The target is an N-acetyltransferase domain-containing protein from Bacillales.

Target sequence: MEYHFVTKLSESQIEQLEKMFQVEWWTKGREFGDIKMMIENSDTIIGCCDPSNNELIGFTRVLTDYVYKAFIFDVIVKEPYRGKNLGRVLIDFVLETPSLQKVKHFELYCLPEMVSFYKKWDFSEELGELTFMRKVRK

Starting nanobody, numbered sequentially along the chain: QVQLVEYGGGSVQAGGYLRLSCVASGSTSGIVYMGWYRQAPGKERELVASILQDGSTDYADSVKGRFTISRDNAKNTVYLQMNSLKPEDTAVYYCAAFSVSSDSRTYWGQGTQVTVSS

In silico complex, binder last:
């Protein structure tokens, strides 16, 4: 399949992204205005579109300092396009992005069933002597 | 497979200009972005400029305002217009293309030498 990639989303594509977020439990409830702010404050966004109709079918975003860390967020592929390697292409695109070539660590969260997928790029659950901590604002 | 061939390297005096081109051939329909990297002796290869399918461009700070990347999709060709050249621009310049066909990977040209004398 030939993909069309964008690093900026049209307002229509942001509406499409909003709908894609409602399908996934961990992004469900995100509203259009907050999604716009999220995109504006993401250092890189990658949208994948169906070339026949320019429909948004895949998405991811990166927060980074361009040197030490890049965090990959919201890797989402529209359900009809799953199983077609699009998830792999999105991750390959992030890792091959020119401005990220100095970054020492790429980090992400994933569902337990997705661990084996990300291990293809040597992502690991092992943090050495570090542990993960989260504060939830009440 | 994608093959990349660079043209337009050479020697110029400081303040001069060169135009590099890179022609892509083979399985080019999956190319997502093309760009130029450079490597001076004893230094790491660094991004110079890149251009995405949607026309978005990115430049190294050291070349902003002096270099311009452009493309001709009908010819599968990317250009680097290099103006106001400085001795520190001396390097081997490599064309690169990221392709997402059956095999997501970056392809590299053989490189072309650019030498800027003071």

All structures and binding outcomes here are computer predictions, not measurements.

## Step 1: S50G

Predicted binding declines with S50G. In the starting design, which serves as the template, S50 of CDR2 rests against P98 in a target loop. Glycine yields no reliable pose, perhaps because it removes that contact and loosens the binder's backbone.

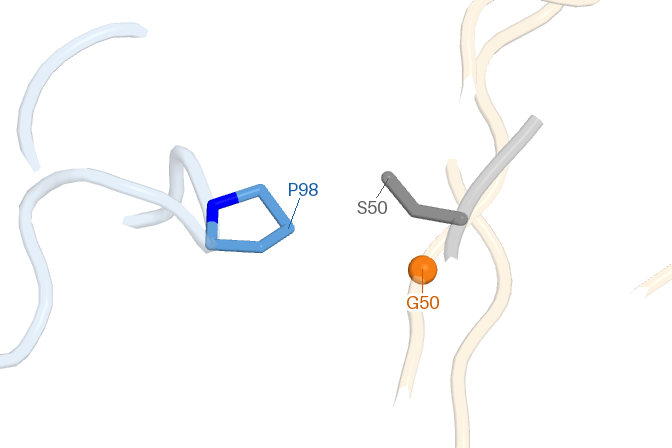
S50G beside target P98, with the old side chain gray, the new one orange and target residues blue. In every panel, a dashed line is a polar contact in that particular model; the text follows the consensus of the predictions, so the two can differ.

## Step 2: S104N

The S104N mutant is expected to bind less tightly than the template. S104 in CDR3 hydrogen-bonds to R88 and D92 on a target helix and also lies against D92. Asparagine leaves the docking uncertain, so its longer amide may fit poorly where the small hydroxyl sits.

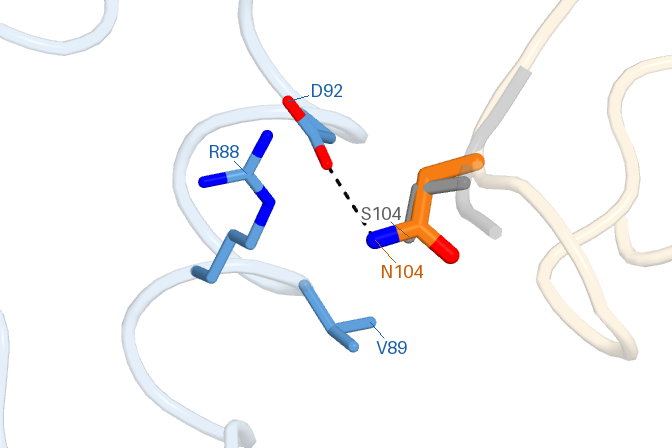
S104N with target R88, V89 and D92.

## Step 3: D54N

The D54N variant is a weaker predicted binder. D54 in CDR2 contacts target V6 and hydrogen-bonds to the backbone of T7. The mutant cannot be placed with confidence. Since asparagine is nearly the same size, the carboxylate itself probably matters.

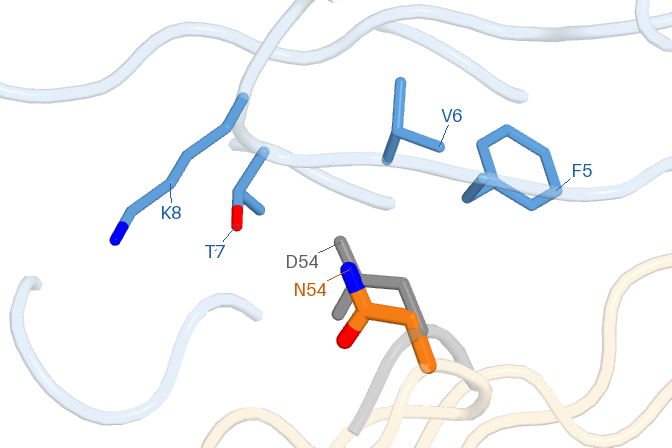
D54N with target F5, V6, T7 and K8.

## Step 4: D58N

The next substitution is D58N, and computed binding is essentially unchanged. D58 in CDR2 only grazes target S99, whereas asparagine settles against it. This peripheral contact appears to add little, and the template keeps D58.

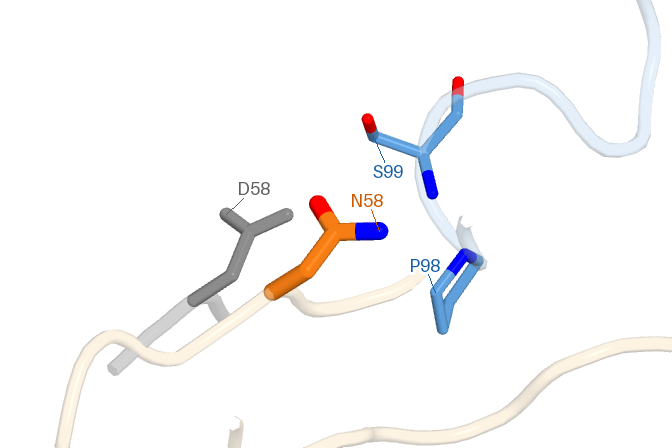
D58N near target P98 and S99.

## Step 5: L52Y

L52Y is predicted to strengthen binding and becomes the template. At this CDR2 position, both leucine and tyrosine contact target T7 and F93. With the partners unchanged, a plausible explanation is that the broad aromatic ring covers them more fully.

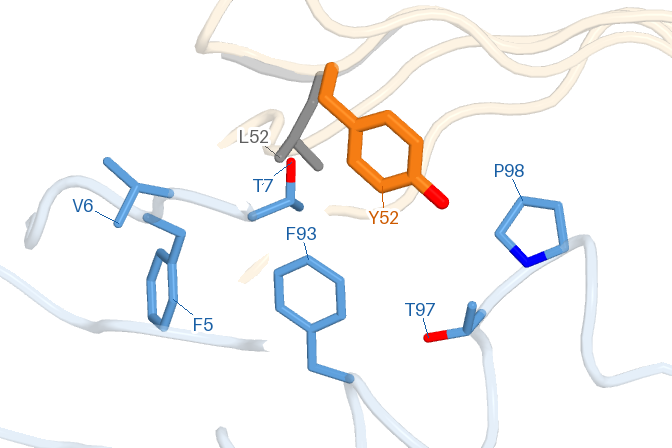
L52Y with nearby target residues, including T7, F93 and P98.

## Step 6: T106K

Predicted binding rises with T106K, which is carried forward. T106 in CDR3 hydrogen-bonds to target E96, while lysine makes only slight contact with it in this model. Elsewhere, the binder's D54 regains packing on target V6. Attraction between lysine and the acidic E96 may contribute, although the direct contacts do not explain the gain.

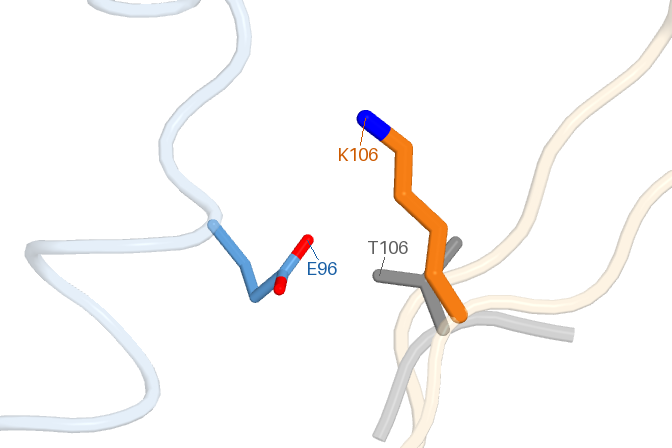
T106K beside target E96.

## Step 7: Q53L

The Q53L mutant is expected to bind far less tightly than the template. Q53 in CDR2 hydrogen-bonds to the backbone of F5 in a target strand. With leucine, no dependable pose emerges. A nonpolar side chain probably suits this exposed stretch of backbone poorly.

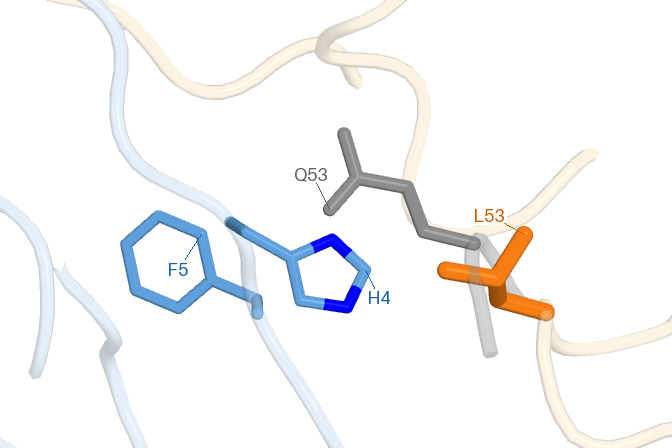
Q53L with target H4 and F5.

## Step 8: S104D

The S104D variant is a weaker binder in the model. The template's S104 touches and hydrogen-bonds to target D92, but aspartate holds no consistent contact. Repulsion between the two carboxylates is plausible. Because neutral asparagine also lowers predicted binding, size may matter as well.

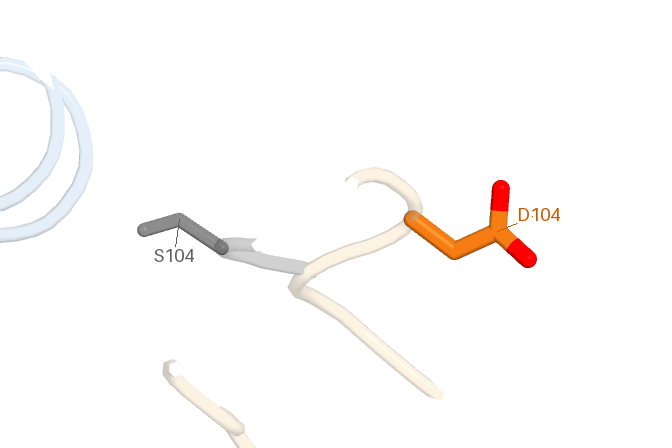
S104D, with the old binder overlaid on the new pose and no target residue close enough to draw.

## Step 9: Y52L

Y52L restores the original leucine, and computed binding falls sharply. In the template, Y52 reaches target P98 as well as T7 and F93. The reversion has no well-defined pose, supporting the idea that the ring helps seat CDR2.

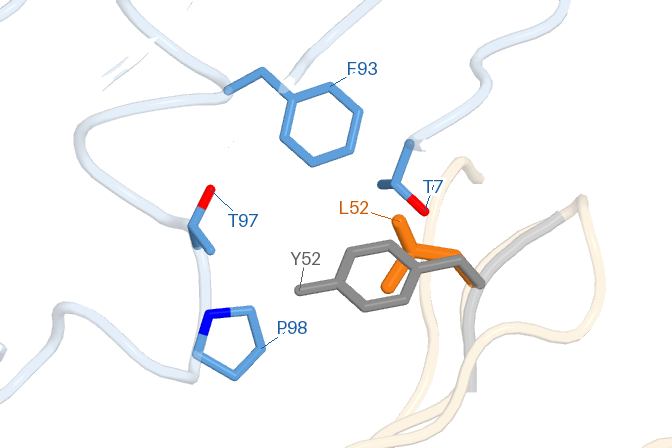
Y52L with target T7, F93, T97 and P98.

## Step 10: Y52T

Y52T is predicted to weaken binding. Threonine keeps target T7 but loses F93 and P98, and the binder's F98 also leaves F93. New contacts form from binder S29, Q53 and D58 to target E2, H4 and the S99 backbone, respectively. They apparently cannot replace the lost hydrophobic packing.

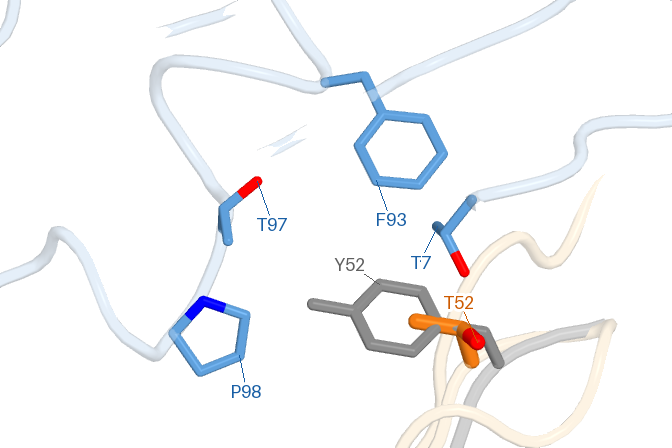
Y52T with target T7, F93, T97 and P98.

## Step 11: S56L

Predicted binding drops steeply with S56L. S56 in CDR2 hydrogen-bonds to target T7, which leucine can only lean against. The binder also loses the packing of Y33 on target E96 and of D54 on target V6, suggesting that the added bulk disturbs the wider fit.

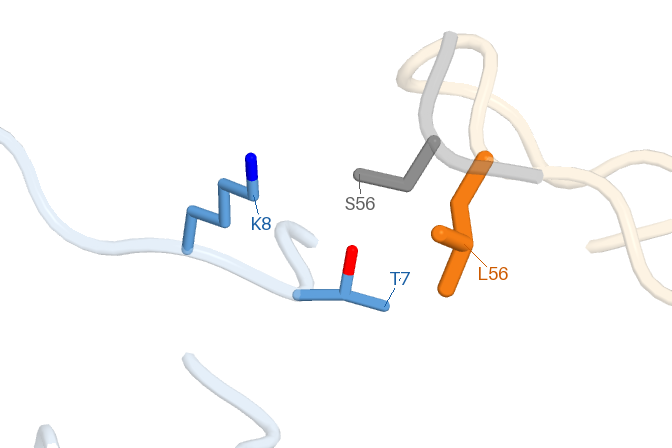
S56L with target T7 and K8.

## Step 12: Y33W

The Y33W mutant is expected to bind much more tightly and becomes the template. Y33 in CDR1 lies against target E96 and P98 and hydrogen-bonds to the E96 backbone. Tryptophan retains all of this and adds F93. Its larger ring system likely fills more of the hydrophobic surface while still supplying a hydrogen-bond donor.

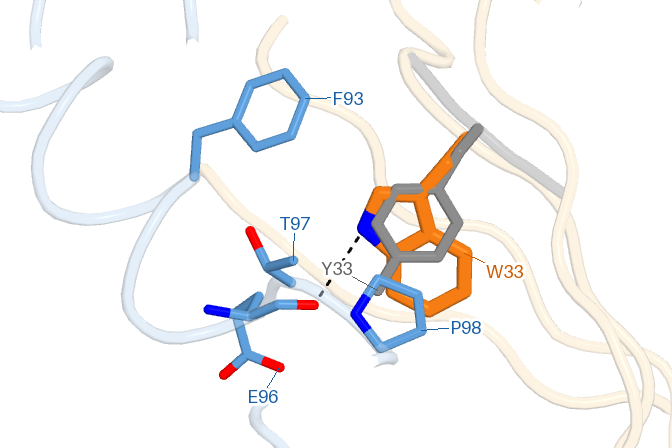
Y33W with target F93, E96, T97 and P98.

## Step 13: F98T

The F98T variant is a weaker predicted binder. F98 in CDR3 spans D92, F93 and E96 on the target helix, whereas threonine touches only F93. The pose shifts, bringing framework L47 against target E96, T97 and Q101. Binder W33 loses its backbone hydrogen bond, and both W33 and Y52 leave target P98. The phenyl ring thus seems to hold the binder in position.

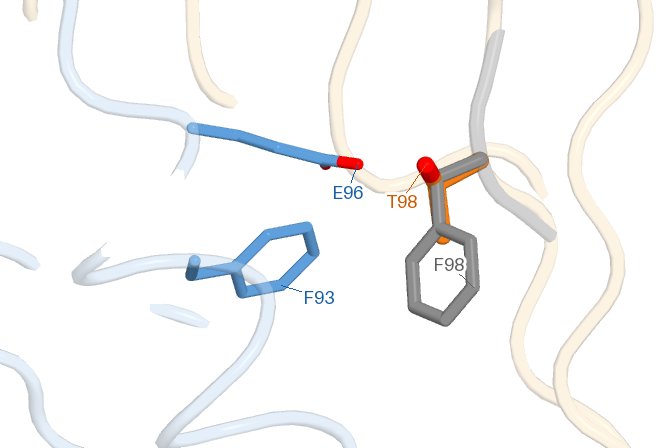
F98T with target F93 and E96, the old binder overlaid on the new pose.

## Step 14: S56L

S56L is now applied to the W33 template, and computed binding declines. Packing again replaces the hydrogen bond to target T7, and binder W33 loses contact with target F93. The penalty is milder than in step 11, but both backgrounds favor serine.

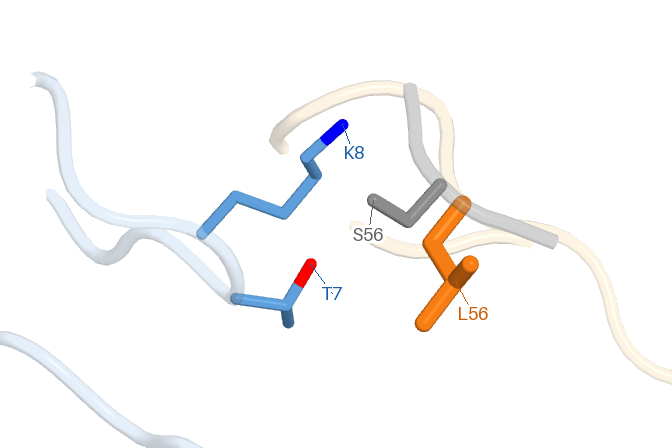
S56L in the W33 template, with target T7 and K8.

## Step 15: D54E

D54E is predicted to weaken binding greatly. The template's D54 packs against target V6 and T7 and hydrogen-bonds to both the backbone and side chain of T7. Glutamate preserves the charge and those bonds but loses the packing. Its extra methylene probably prevents a snug fit.

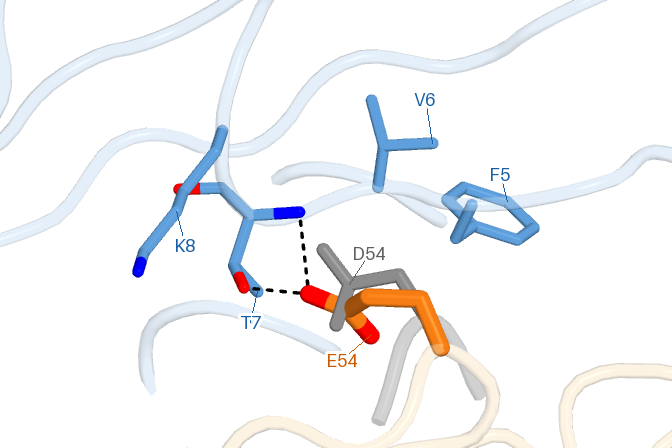
D54E with target F5, V6, T7 and K8.

## Step 16: D54K

Predicted binding falls heavily with D54K. Lysine gives up target V6 and T7, instead touching and hydrogen-bonding to H4, while binder W33 loses target F93. Together with the asparagine and glutamate results, this suggests that position 54 needs both a short side chain and a negative charge.

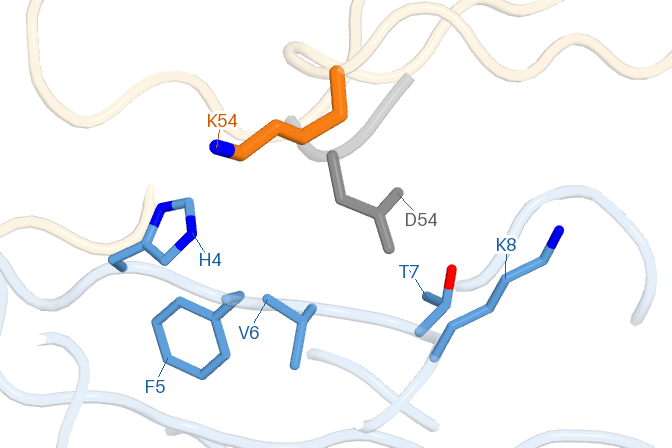
D54K with target H4, F5, V6, T7 and K8.

## Step 17: Y52W

The Y52W mutant is expected to bind far less tightly than the template. Tyrosine bridges target T7, F93 and P98, but tryptophan produces no trustworthy pose. With leucine and threonine also disfavored, the site appears to suit a single aromatic ring, and the indole may be too wide.

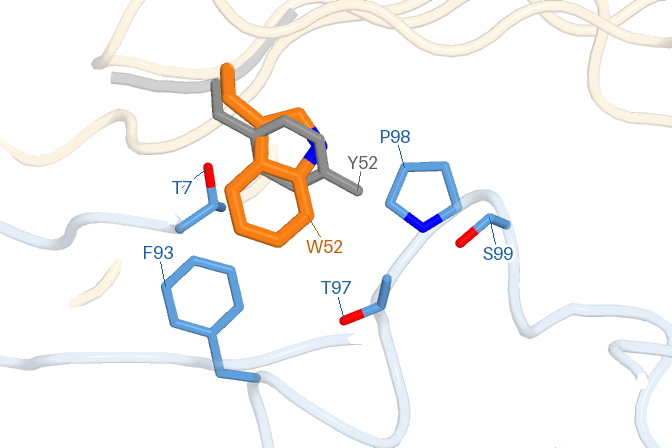
Y52W with nearby target residues, including T7, F93 and P98.

## Step 18: V32W

The V32W variant is a much weaker predicted binder. V32 in CDR1 contacts target F5 and F93, and tryptophan extends to V6 and T7 as well. However, binder W33 and Y52 both lose F93, and binder V100 moves from F5 to F93. The large ring seems to crowd out its neighbors.

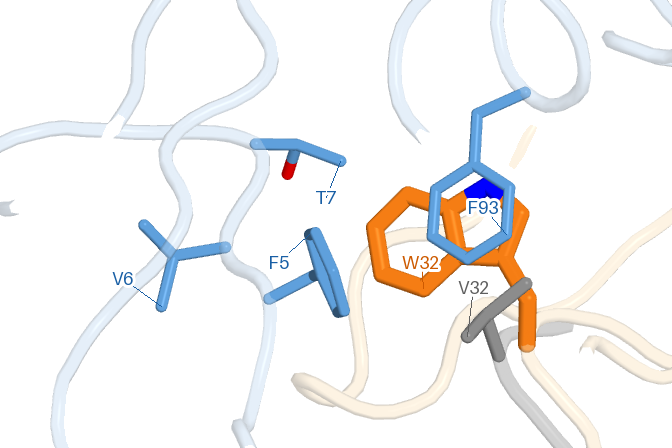
V32W with target F5, V6, T7 and F93.

## Final design and target preferences

The best design carries Y33W+L52Y+T106K. Its predicted binding is far stronger than that of the starting nanobody, and its interface is modelled with confidence.

Final sequence: QVQLVEYGGGSVQAGGYLRLSCVASGSTSGIVWMGWYRQAPGKERELVASIYQDGSTDYADSVKGRFTISRDNAKNTVYLQMNSLKPEDTAVYYCAAFSVSSDSRKYWGQGTQVTVSS

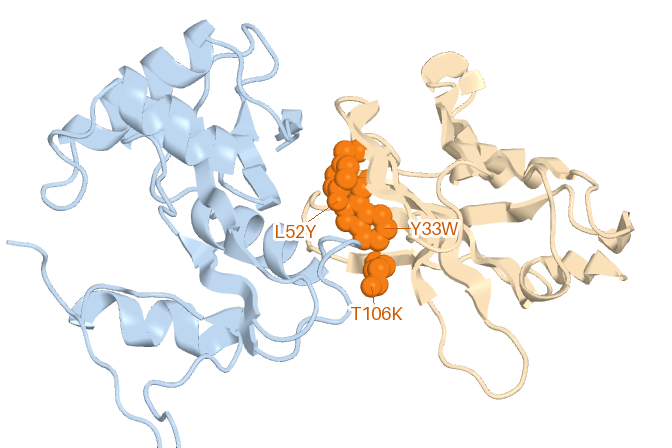
The final complex, with the target pale blue, the binder pale orange and the side chains changed from the start shown as orange spheres.

The predictions favor an aromatic cluster around target F93 and P98: tryptophan at binder position 33, tyrosine at 52 and phenylalanine at 98. Beside it, compact V32 contacts target F5 and F93 without crowding its neighbors. Binder L47 and S50 add contacts to P98, and V100 covers target F5 and V89.

Along target F5 to T7, the predictions favor closely fitted polar side chains: glutamine at binder position 53, aspartate at 54 and serine at 56. On the helix, they favor serine at 104, which hydrogen-bonds to target R88 and D92, and lysine at 106, which forms a salt bridge with target E96 in the final model. Position 58 tolerates either aspartate or asparagine.

The computed results argue against tryptophan at 32 or 52, smaller side chains at 50, 52 or 98, and leucine at 53 or 56. They also disfavor lengthening D54, changing its charge, or placing an amide or acid at 104.